The target is a CRAL-TRIO domain-containing protein from an unclassified Prasinovirus.

Target sequence: MDWLRFDPDPDAGILRVEILVGRLIELQPATLEETDEFCKEIYPILDKITRTCLTHDLKQICTANMEGVDMTGIKPVTMMRIIWNIYEHTKSCILLQKCEVHGGGSLFNTLVDAVKGFLPRFMRGMIVLI

Starting binder: SDEIEKIIRSVLEEFFSEEVTEEFFEEQEEFKKLDEAFEKAKKKNGDDYDVVDFAKDNGLAGSDDNDDYYRKFWRFFLKIIFAIIFLFIIRNS

The predicted pose of the binder on its target:
């Protein structure tokens, strides 16, 4: 899986996760059945990320790379199914220090800013727009 | 604002349920009560103290139990992420 990567740095106390949003959109399945099969590849990686953070006492920094992404290629039903499947599969804690969004553009960043005001104050720094 | 809250409520009701939606707003109130505790802990421990340190100190992380309070915290955060992504998709389509 080439759109979801992680790189532990125990000396720095950090585990970096990178999501290549453009590549995910290129790989997105055509049907809901294919989407559920696609998600089965994600689950072990998510579990490994969490286990690695807990075992080595690492804090996660996640980067969502949206640079140069053409959003007209998104299949909304498929994308929402992927997000739903990830939500339903979340069984382990993730020690997320922050999530950085790179190249999201003005519309996405405006929506993020509007919604993150809904977070408790101690959580607002967890979403960083770059 | 009230408009963003209405949108979040509509999204959660449509894609999850009324029960999950009410749980979300109860969780929001619960987590808001932690704001003062976090600020106090940050003041005591210095500027390098973050949300992960706070979660660990308060039993919100590092548990092997499926009833882990941190899972509740994470699922709350994921509902926010879900709402952001949904709003982006509908505004861009």
């Amino acid at each position: 899986m080439d759109w979801l990567r992680f790189d532990p740095d125990p000396d720095a106390g950090i585990l970096r996760v990178e999501i290549l949003v453009g590549r995910l959109i290129e790989l997105q399945p055509a049907t809901l059945e294919e989407t559920d099969e696609f998600c089965k590849e994600i689950y072990p990686i998510l579990d490994k990320i969490t286990r690695t953070c807990l075992t080595h006492d690492l804090k996660q920094i996640c980067t969502a790379n949206m640079e140069g992404v053409d959003m007209t290629g998104i299949k909304p039903v498929t994308m929402m199914r992927i997000i739903w499947n990830i939500y339903e599969h979340t069984k382990s804690c993730i020690l997320l220090q922050k999530c950085e969004v790179h190249g999201g553009g003005s519309l996405f960043n405006t929506l993020v800013d509007a919604v993150k005001g809904f977070l408790p104050r101690f959580m607002r720094g967890m979403i960083v727009l770059i | 604002s009230d408009e963003i809250e209405k949108i979040i409520r509509s999204v959660l009701e449509e894609f999850f349920s009324e029960e999950v939606t009410e749980e979300f707003f109860e969780e929001q109130e619960e987590f808001k009560k932690l704001d003062e505790a976090f600020e106090k802990a940050k003041k005591k421990n210095g500027d390098d103290y973050d949300v992960v340190d706070f979660a660990k100190d308060n039993g919100l992380a590092g548990s092997d139990d499926n009833d882990d309070y941190y899972r509740k915290f994470w699922r709350f955060f994921l509902k926010i992420i879900f709402a952001i992504i949904f709003l982006f998709i509908i505004r861009n389509s």

All structures and effects on binding described here are predictions, not measurements.

Step 1. What does E5A+L60W+I80T do to the starting binder?

Result: Predicted binding is reduced. Ile80 lies against target Leu119, whereas the smaller, polar Thr80 meets target Val115 and may suit this oily surface less. Ala5 still touches target Phe118, and Trp60 only grazes target Ser92. The starting binder remains the running best.

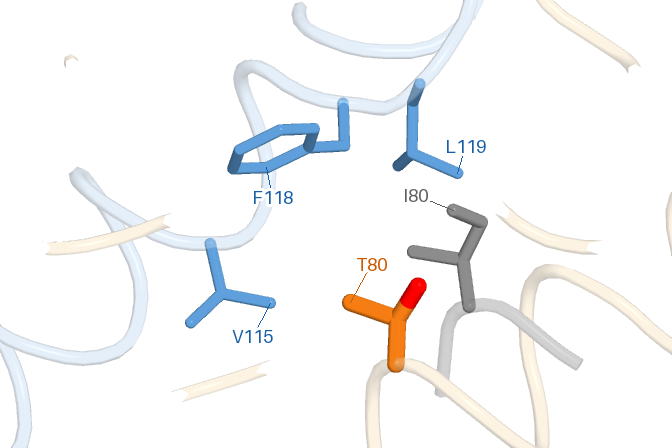
I80T, with the old side chain gray, the new one orange, and target Val115, Phe118 and Leu119 blue. Throughout, dashed lines are the polar contacts of just the one model drawn; the description keeps to bonds found in a majority of the models.

Step 2. How does F25Y+R75Q+F82Y fare?

Result: It is predicted to be strongly deleterious. Position 25 leaves target Phe118, and Gln75 lacks arginine's hydrogen bond to the backbone of target Tyr87. Tyr82 stays against target Met80 and Ile83, bringing a hydroxyl to a nonpolar patch. Any of these could contribute.

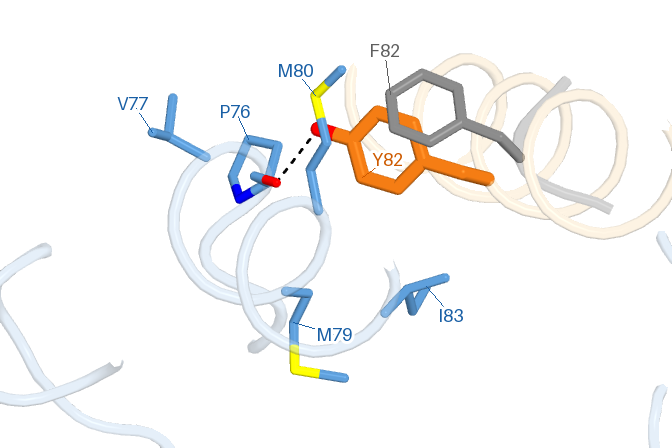
F82Y near target Met80 and Ile83, with the old binder overlaid on the new pose.

Step 3. What follows from F16Q+W74Y+F86I?

Result: Predicted binding is greatly reduced, and the binder cannot be placed reliably. In the running best, Phe16 meets target Trp84 and Tyr87, Trp74 meets target Cys93, Ile94 and Leu96, and Phe86 meets target Met80. Shrinking all three aromatics probably removes too much hydrophobic surface.

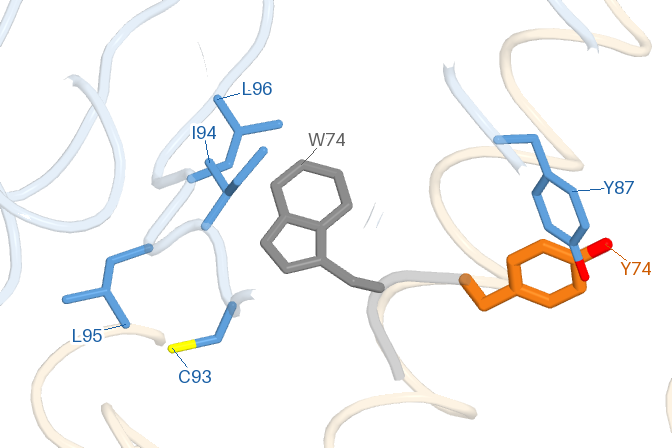
W74Y overlaid on the earlier pose, near target Cys93, Ile94 and Leu96.

Step 4. What is the effect of K56H+F73M+F77A?

Result: These changes are predicted to be highly deleterious, leaving no dependable model of the complex. Lys56 ordinarily forms a salt bridge with target Asp57, while Phe73 and Phe77 cover a hydrophobic patch including target Leu96, Phe122, Met123 and Ile127. Alanine likely leaves a cavity there, though its effect is not isolated.

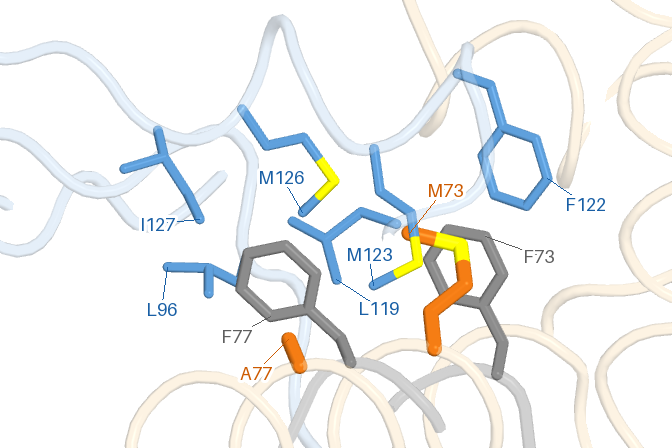
F77A and F73M among target Leu96, Phe122, Met123, Met126 and Ile127.

Step 5. How does A61K+Y70N compare with the running best?

Result: Predicted binding is sharply reduced. Tyr70 rests on target Cys93 and Ile94 and hydrogen-bonds to the latter's backbone. The shorter Asn70 keeps only the packing against Ile94, a plausible cause. Loop position 61 makes little contact before or after.

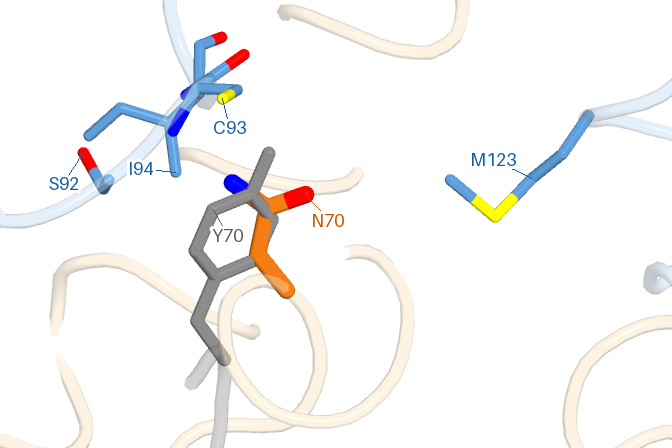
Y70N near target Cys93 and Ile94, with the old binder overlaid on the new pose.

Step 6. What happens with Q28Y+S63G+L78F?

Result: Predicted binding is improved, and this becomes the running best. Tyr28 preserves glutamine's hydrogen bond to the backbone of target Phe118 while adding packing against target Phe118, Leu119 and Pro120. Phe78 trades target Thr90 for Ile83 and Tyr87, and Gly63 makes no lasting contact. Both new rings plausibly help by covering nonpolar surface.

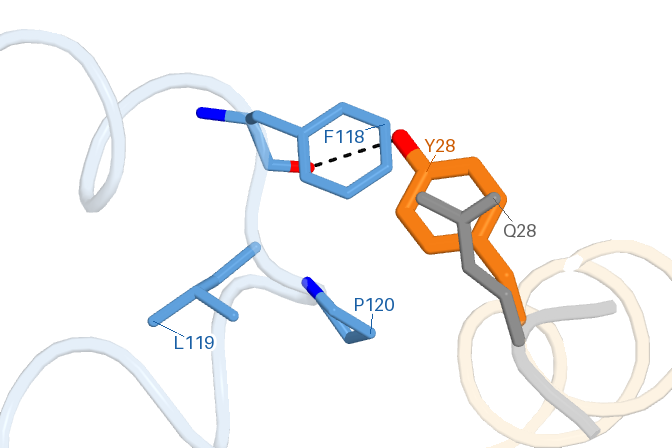
Q28Y beside target Phe118, Leu119 and Pro120.

Step 7. What does L60W+N92I do?

Result: The pair is predicted to be beneficial and joins the running best. Unlike leucine, Trp60 reaches from its loop to target Phe122. Ile92 settles against target Met71, which the polar asparagine only brushes. Either hydrophobic contact could explain the gain.

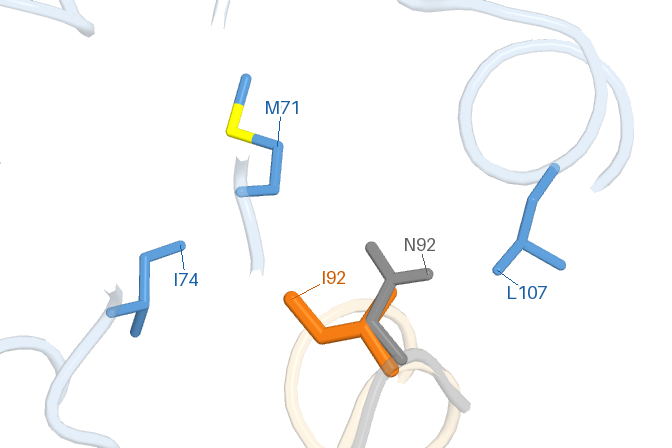
N92I near target Met71, Ile74 and Leu107.

Step 8. How does Y70N+F88Y fare?

Result: Predicted binding is reduced. Asn70 loses tyrosine's contact with target Cys93 and its hydrogen bonds, here to the backbone of target Leu95 and Leu96. Tyr88 keeps most of phenylalanine's neighbors, exchanging target Met66 for Leu111. As in step 5, suspicion falls on Y70N.

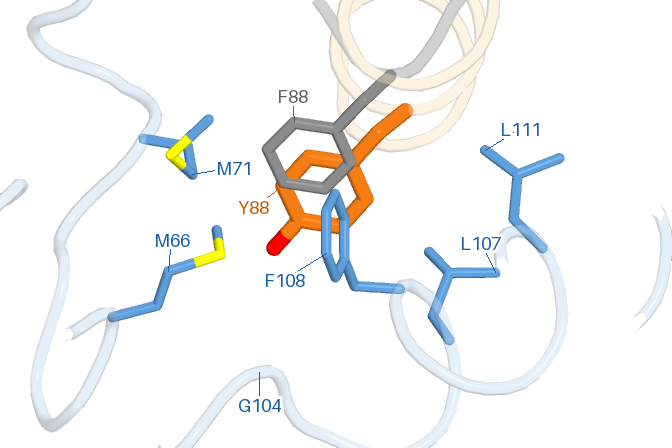
F88Y among target Met66, Met71, Leu107, Phe108 and Leu111.

Step 9. What comes of V52F+R75I?

Result: The pair is predicted to be strongly deleterious. Val52 fits against target Lys59, Leu95, Leu96 and Gln97, but Phe52 keeps only the first two, suggesting that the ring is too bulky. Ile75 still touches target Tyr87 but cannot replace arginine's hydrogen bond.

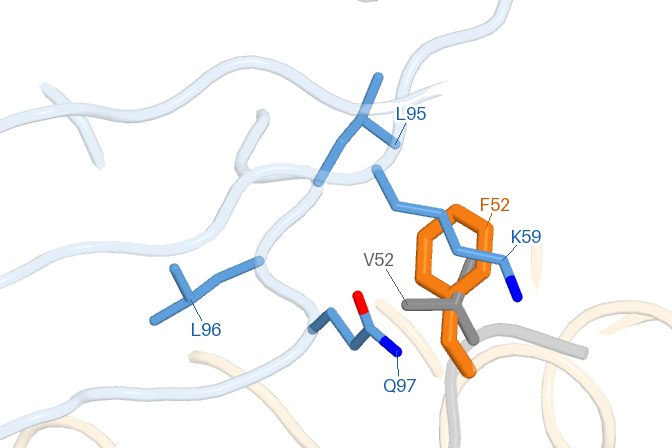
V52F beside target Lys59, Leu95, Leu96 and Gln97.

Step 10. What is the effect of F73Y+F82L?

Result: Predicted binding is greatly reduced. Tyr73 retains target Phe122, Met123 and Met126 as neighbors, but burying its hydroxyl among them may be costly. The smaller Leu82 keeps target Met80 and Ile83 while losing Trp84. The two effects cannot be separated.

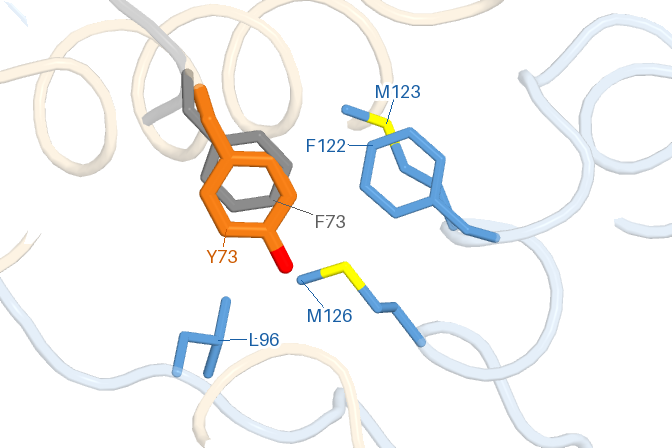
F73Y among target Leu96, Phe122, Met123 and Met126.

Step 11. How does E5A+K32T+F86M compare?

Result: It is predicted to be deleterious. Thr32 scarcely reaches target Pro120, where lysine's longer chain rests, and position 86 moves from target Met80 to Pro76. Binder Phe16 also loses target Trp84 and Tyr87. These losses may matter more than E5A, which preserves contact with target Phe118.

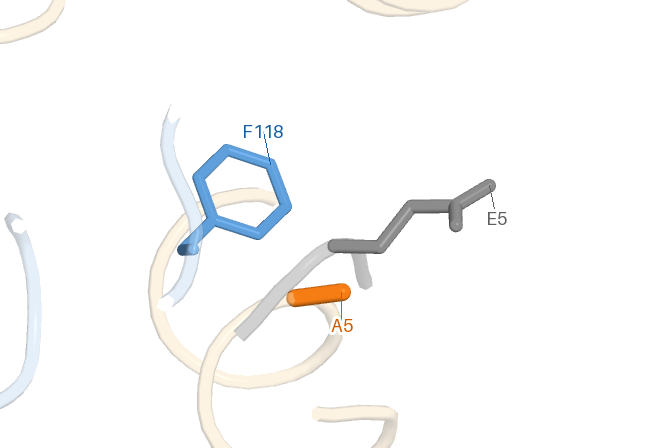
E5A beside target Phe118.

Step 12. What happens with E39D+R71N+I89V?

Result: Predicted binding is reduced. All three side chains shorten. Asp39 maintains the salt bridge to target Arg121, but Asn71 drops the hydrogen bond to the backbone of target Lys91, and Val89 no longer touches target Met80. Lost reach is a reasonable explanation.

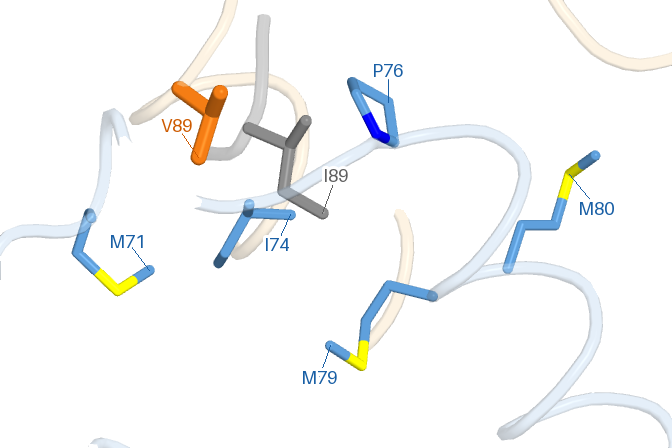
I89V near target Ile74, Pro76 and Met80.

Step 13. What does L34K+G62P do?

Result: Predicted binding is essentially unchanged, so the running best stands. Lys34 touches target Phe122 as leucine does, presumably through its hydrocarbon stem. Pro62 gains target Leu95, while binder Asp35 loses its salt bridge to target Arg121. Gains and losses may cancel.

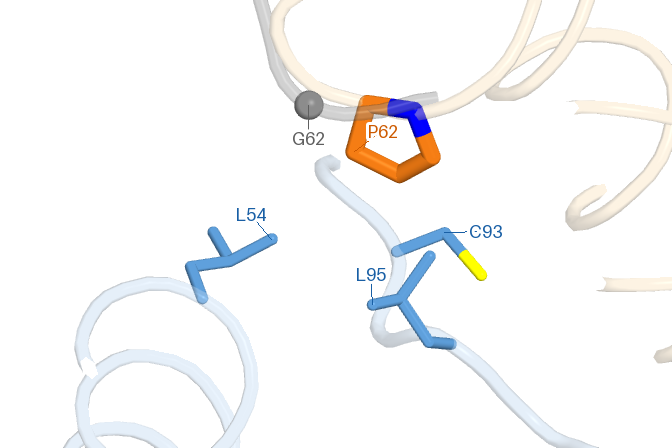
G62P near target Leu54, Cys93 and Leu95.

Step 14. What follows from F16Q+V52H+F77H?

Result: The set is predicted to be severely deleterious, and no trustworthy placement emerges. Polar groups replace Phe16 beside target Trp84 and Tyr87, Val52 along the target strand at Lys59, and Phe77 against target Leu96, Met126 and Ile127. They probably substitute poorly for that hydrophobic packing.

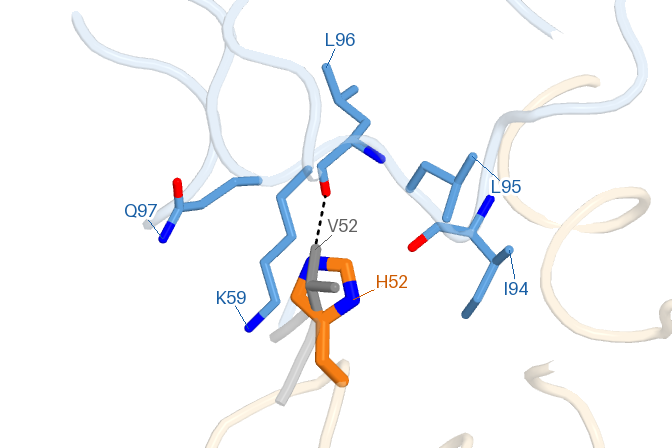
V52H with target Lys59, Leu95, Leu96 and Gln97.

Step 15. How does E5A+F88Y fare?

Result: The pair is predicted to be about neutral and is not kept. Ala5 still meets target Phe118, and Tyr88 retains target Met66, Met71, Leu107 and Phe108. This tolerance suggests that the accompanying changes account for the losses in steps 1, 8 and 11.

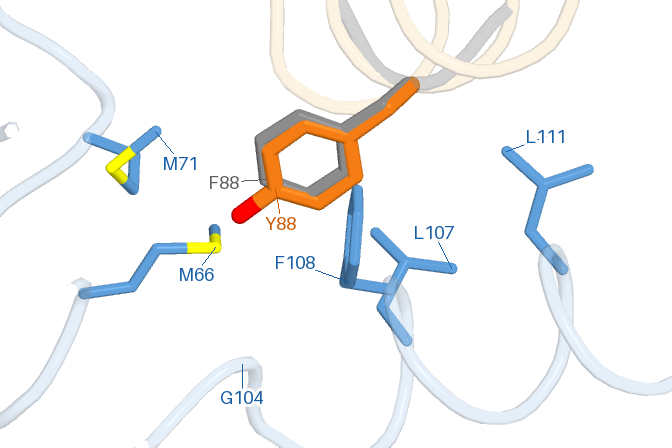
F88Y among target Met66, Met71, Leu107 and Phe108.

Step 16. What comes of F16K+V52Y+F73W?

Result: Predicted binding is greatly reduced, and the binder shifts position. Lys16 leaves target Trp84 and Tyr87, Tyr52 loses target Leu96 and Gln97, and Trp73 loses target Met126. Binder Asp50 also gives up its salt bridge to target Lys59. Crowding by the larger rings may compound the loss of Phe16.

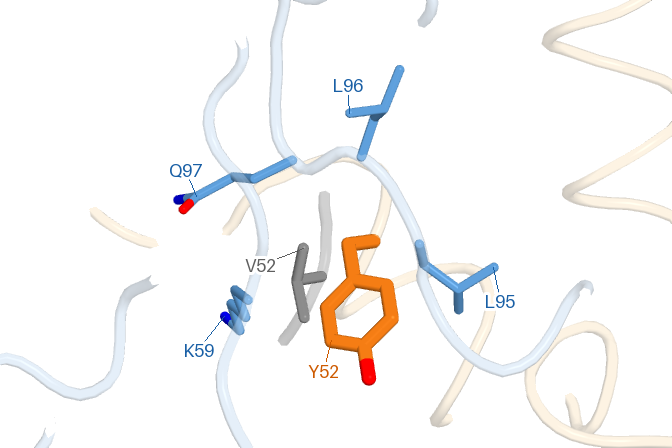
V52Y beside target Lys59, Leu95, Leu96 and Gln97.

Step 17. What is the effect of I4K+L34I+R75L?

Result: It is predicted to be strongly deleterious. Ile4 sits against target Ala114 and Phe118, whereas the charged Lys4 only skims that area. Ile34 keeps target Phe122. Leu75 touches target Trp84 and Tyr87 without a hydrogen bond. Every replacement of Arg75 loses that bond, which suggests it matters, although none is tested alone.

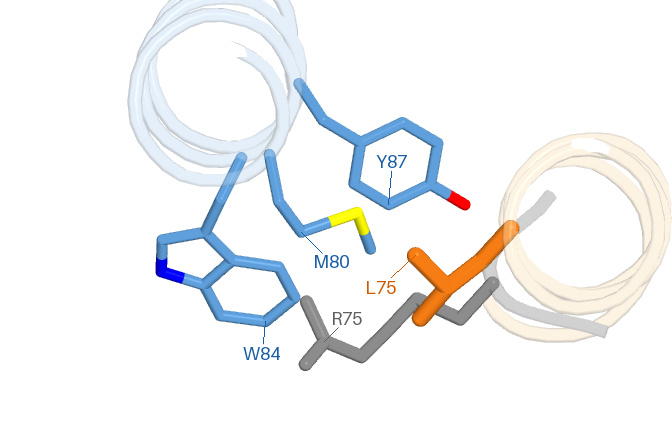
R75L near target Trp84 and Tyr87, with the old binder overlaid on the new pose.

The best design overall comes from step 7 and carries Q28Y+L60W+S63G+L78F+N92I. Its predicted binding is greatly improved over the start, and its interface is modelled with confidence.

Final binder: SDEIEKIIRSVLEEFFSEEVTEEFFEEYEEFKKLDEAFEKAKKKNGDDYDVVDFAKDNGWAGGDDNDDYYRKFWRFFFKIIFAIIFLFIIRIS

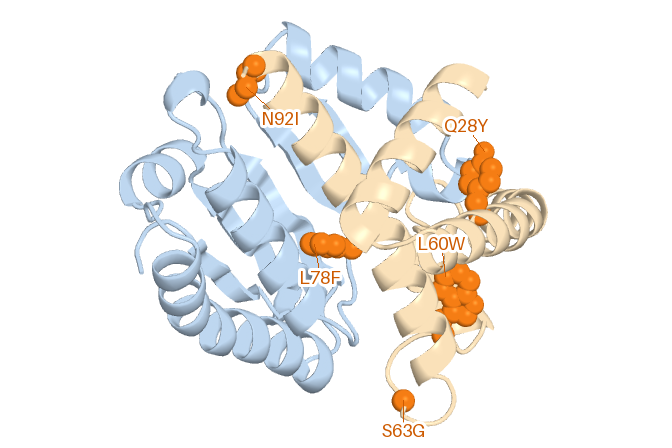
The final complex, with the target pale blue, the binder pale orange, and side chains that differ from the start as orange spheres.

The predictions favor a broad hydrophobic face centered on the binder's fourth helix. Phe73 and Phe77 cover the patch around target Met126, Trp74 meets target Ile94, and Phe78 and Phe82 surround target Ile83. Farther along, Ile89 reaches target Met80, while Ile92 and an aromatic at 88 meet target Met71. From elsewhere in the binder, the favored rings are Phe16 against target Trp84 and Tyr87, Tyr28 along target Phe118 to Pro120, and Trp60 on target Phe122.

They also favor a compact valine at binder position 52 and side chains long enough to hydrogen-bond at Tyr70, Arg71 and Arg75. Positions 5, 34, 62 and 88 appear to allow some variety. Because changes come in groups, the cautions are inferences: avoid rings at 52, polar residues at 16 or 80, a small or polar residue at 77, and replacements for Tyr70, Phe73 or Arg75.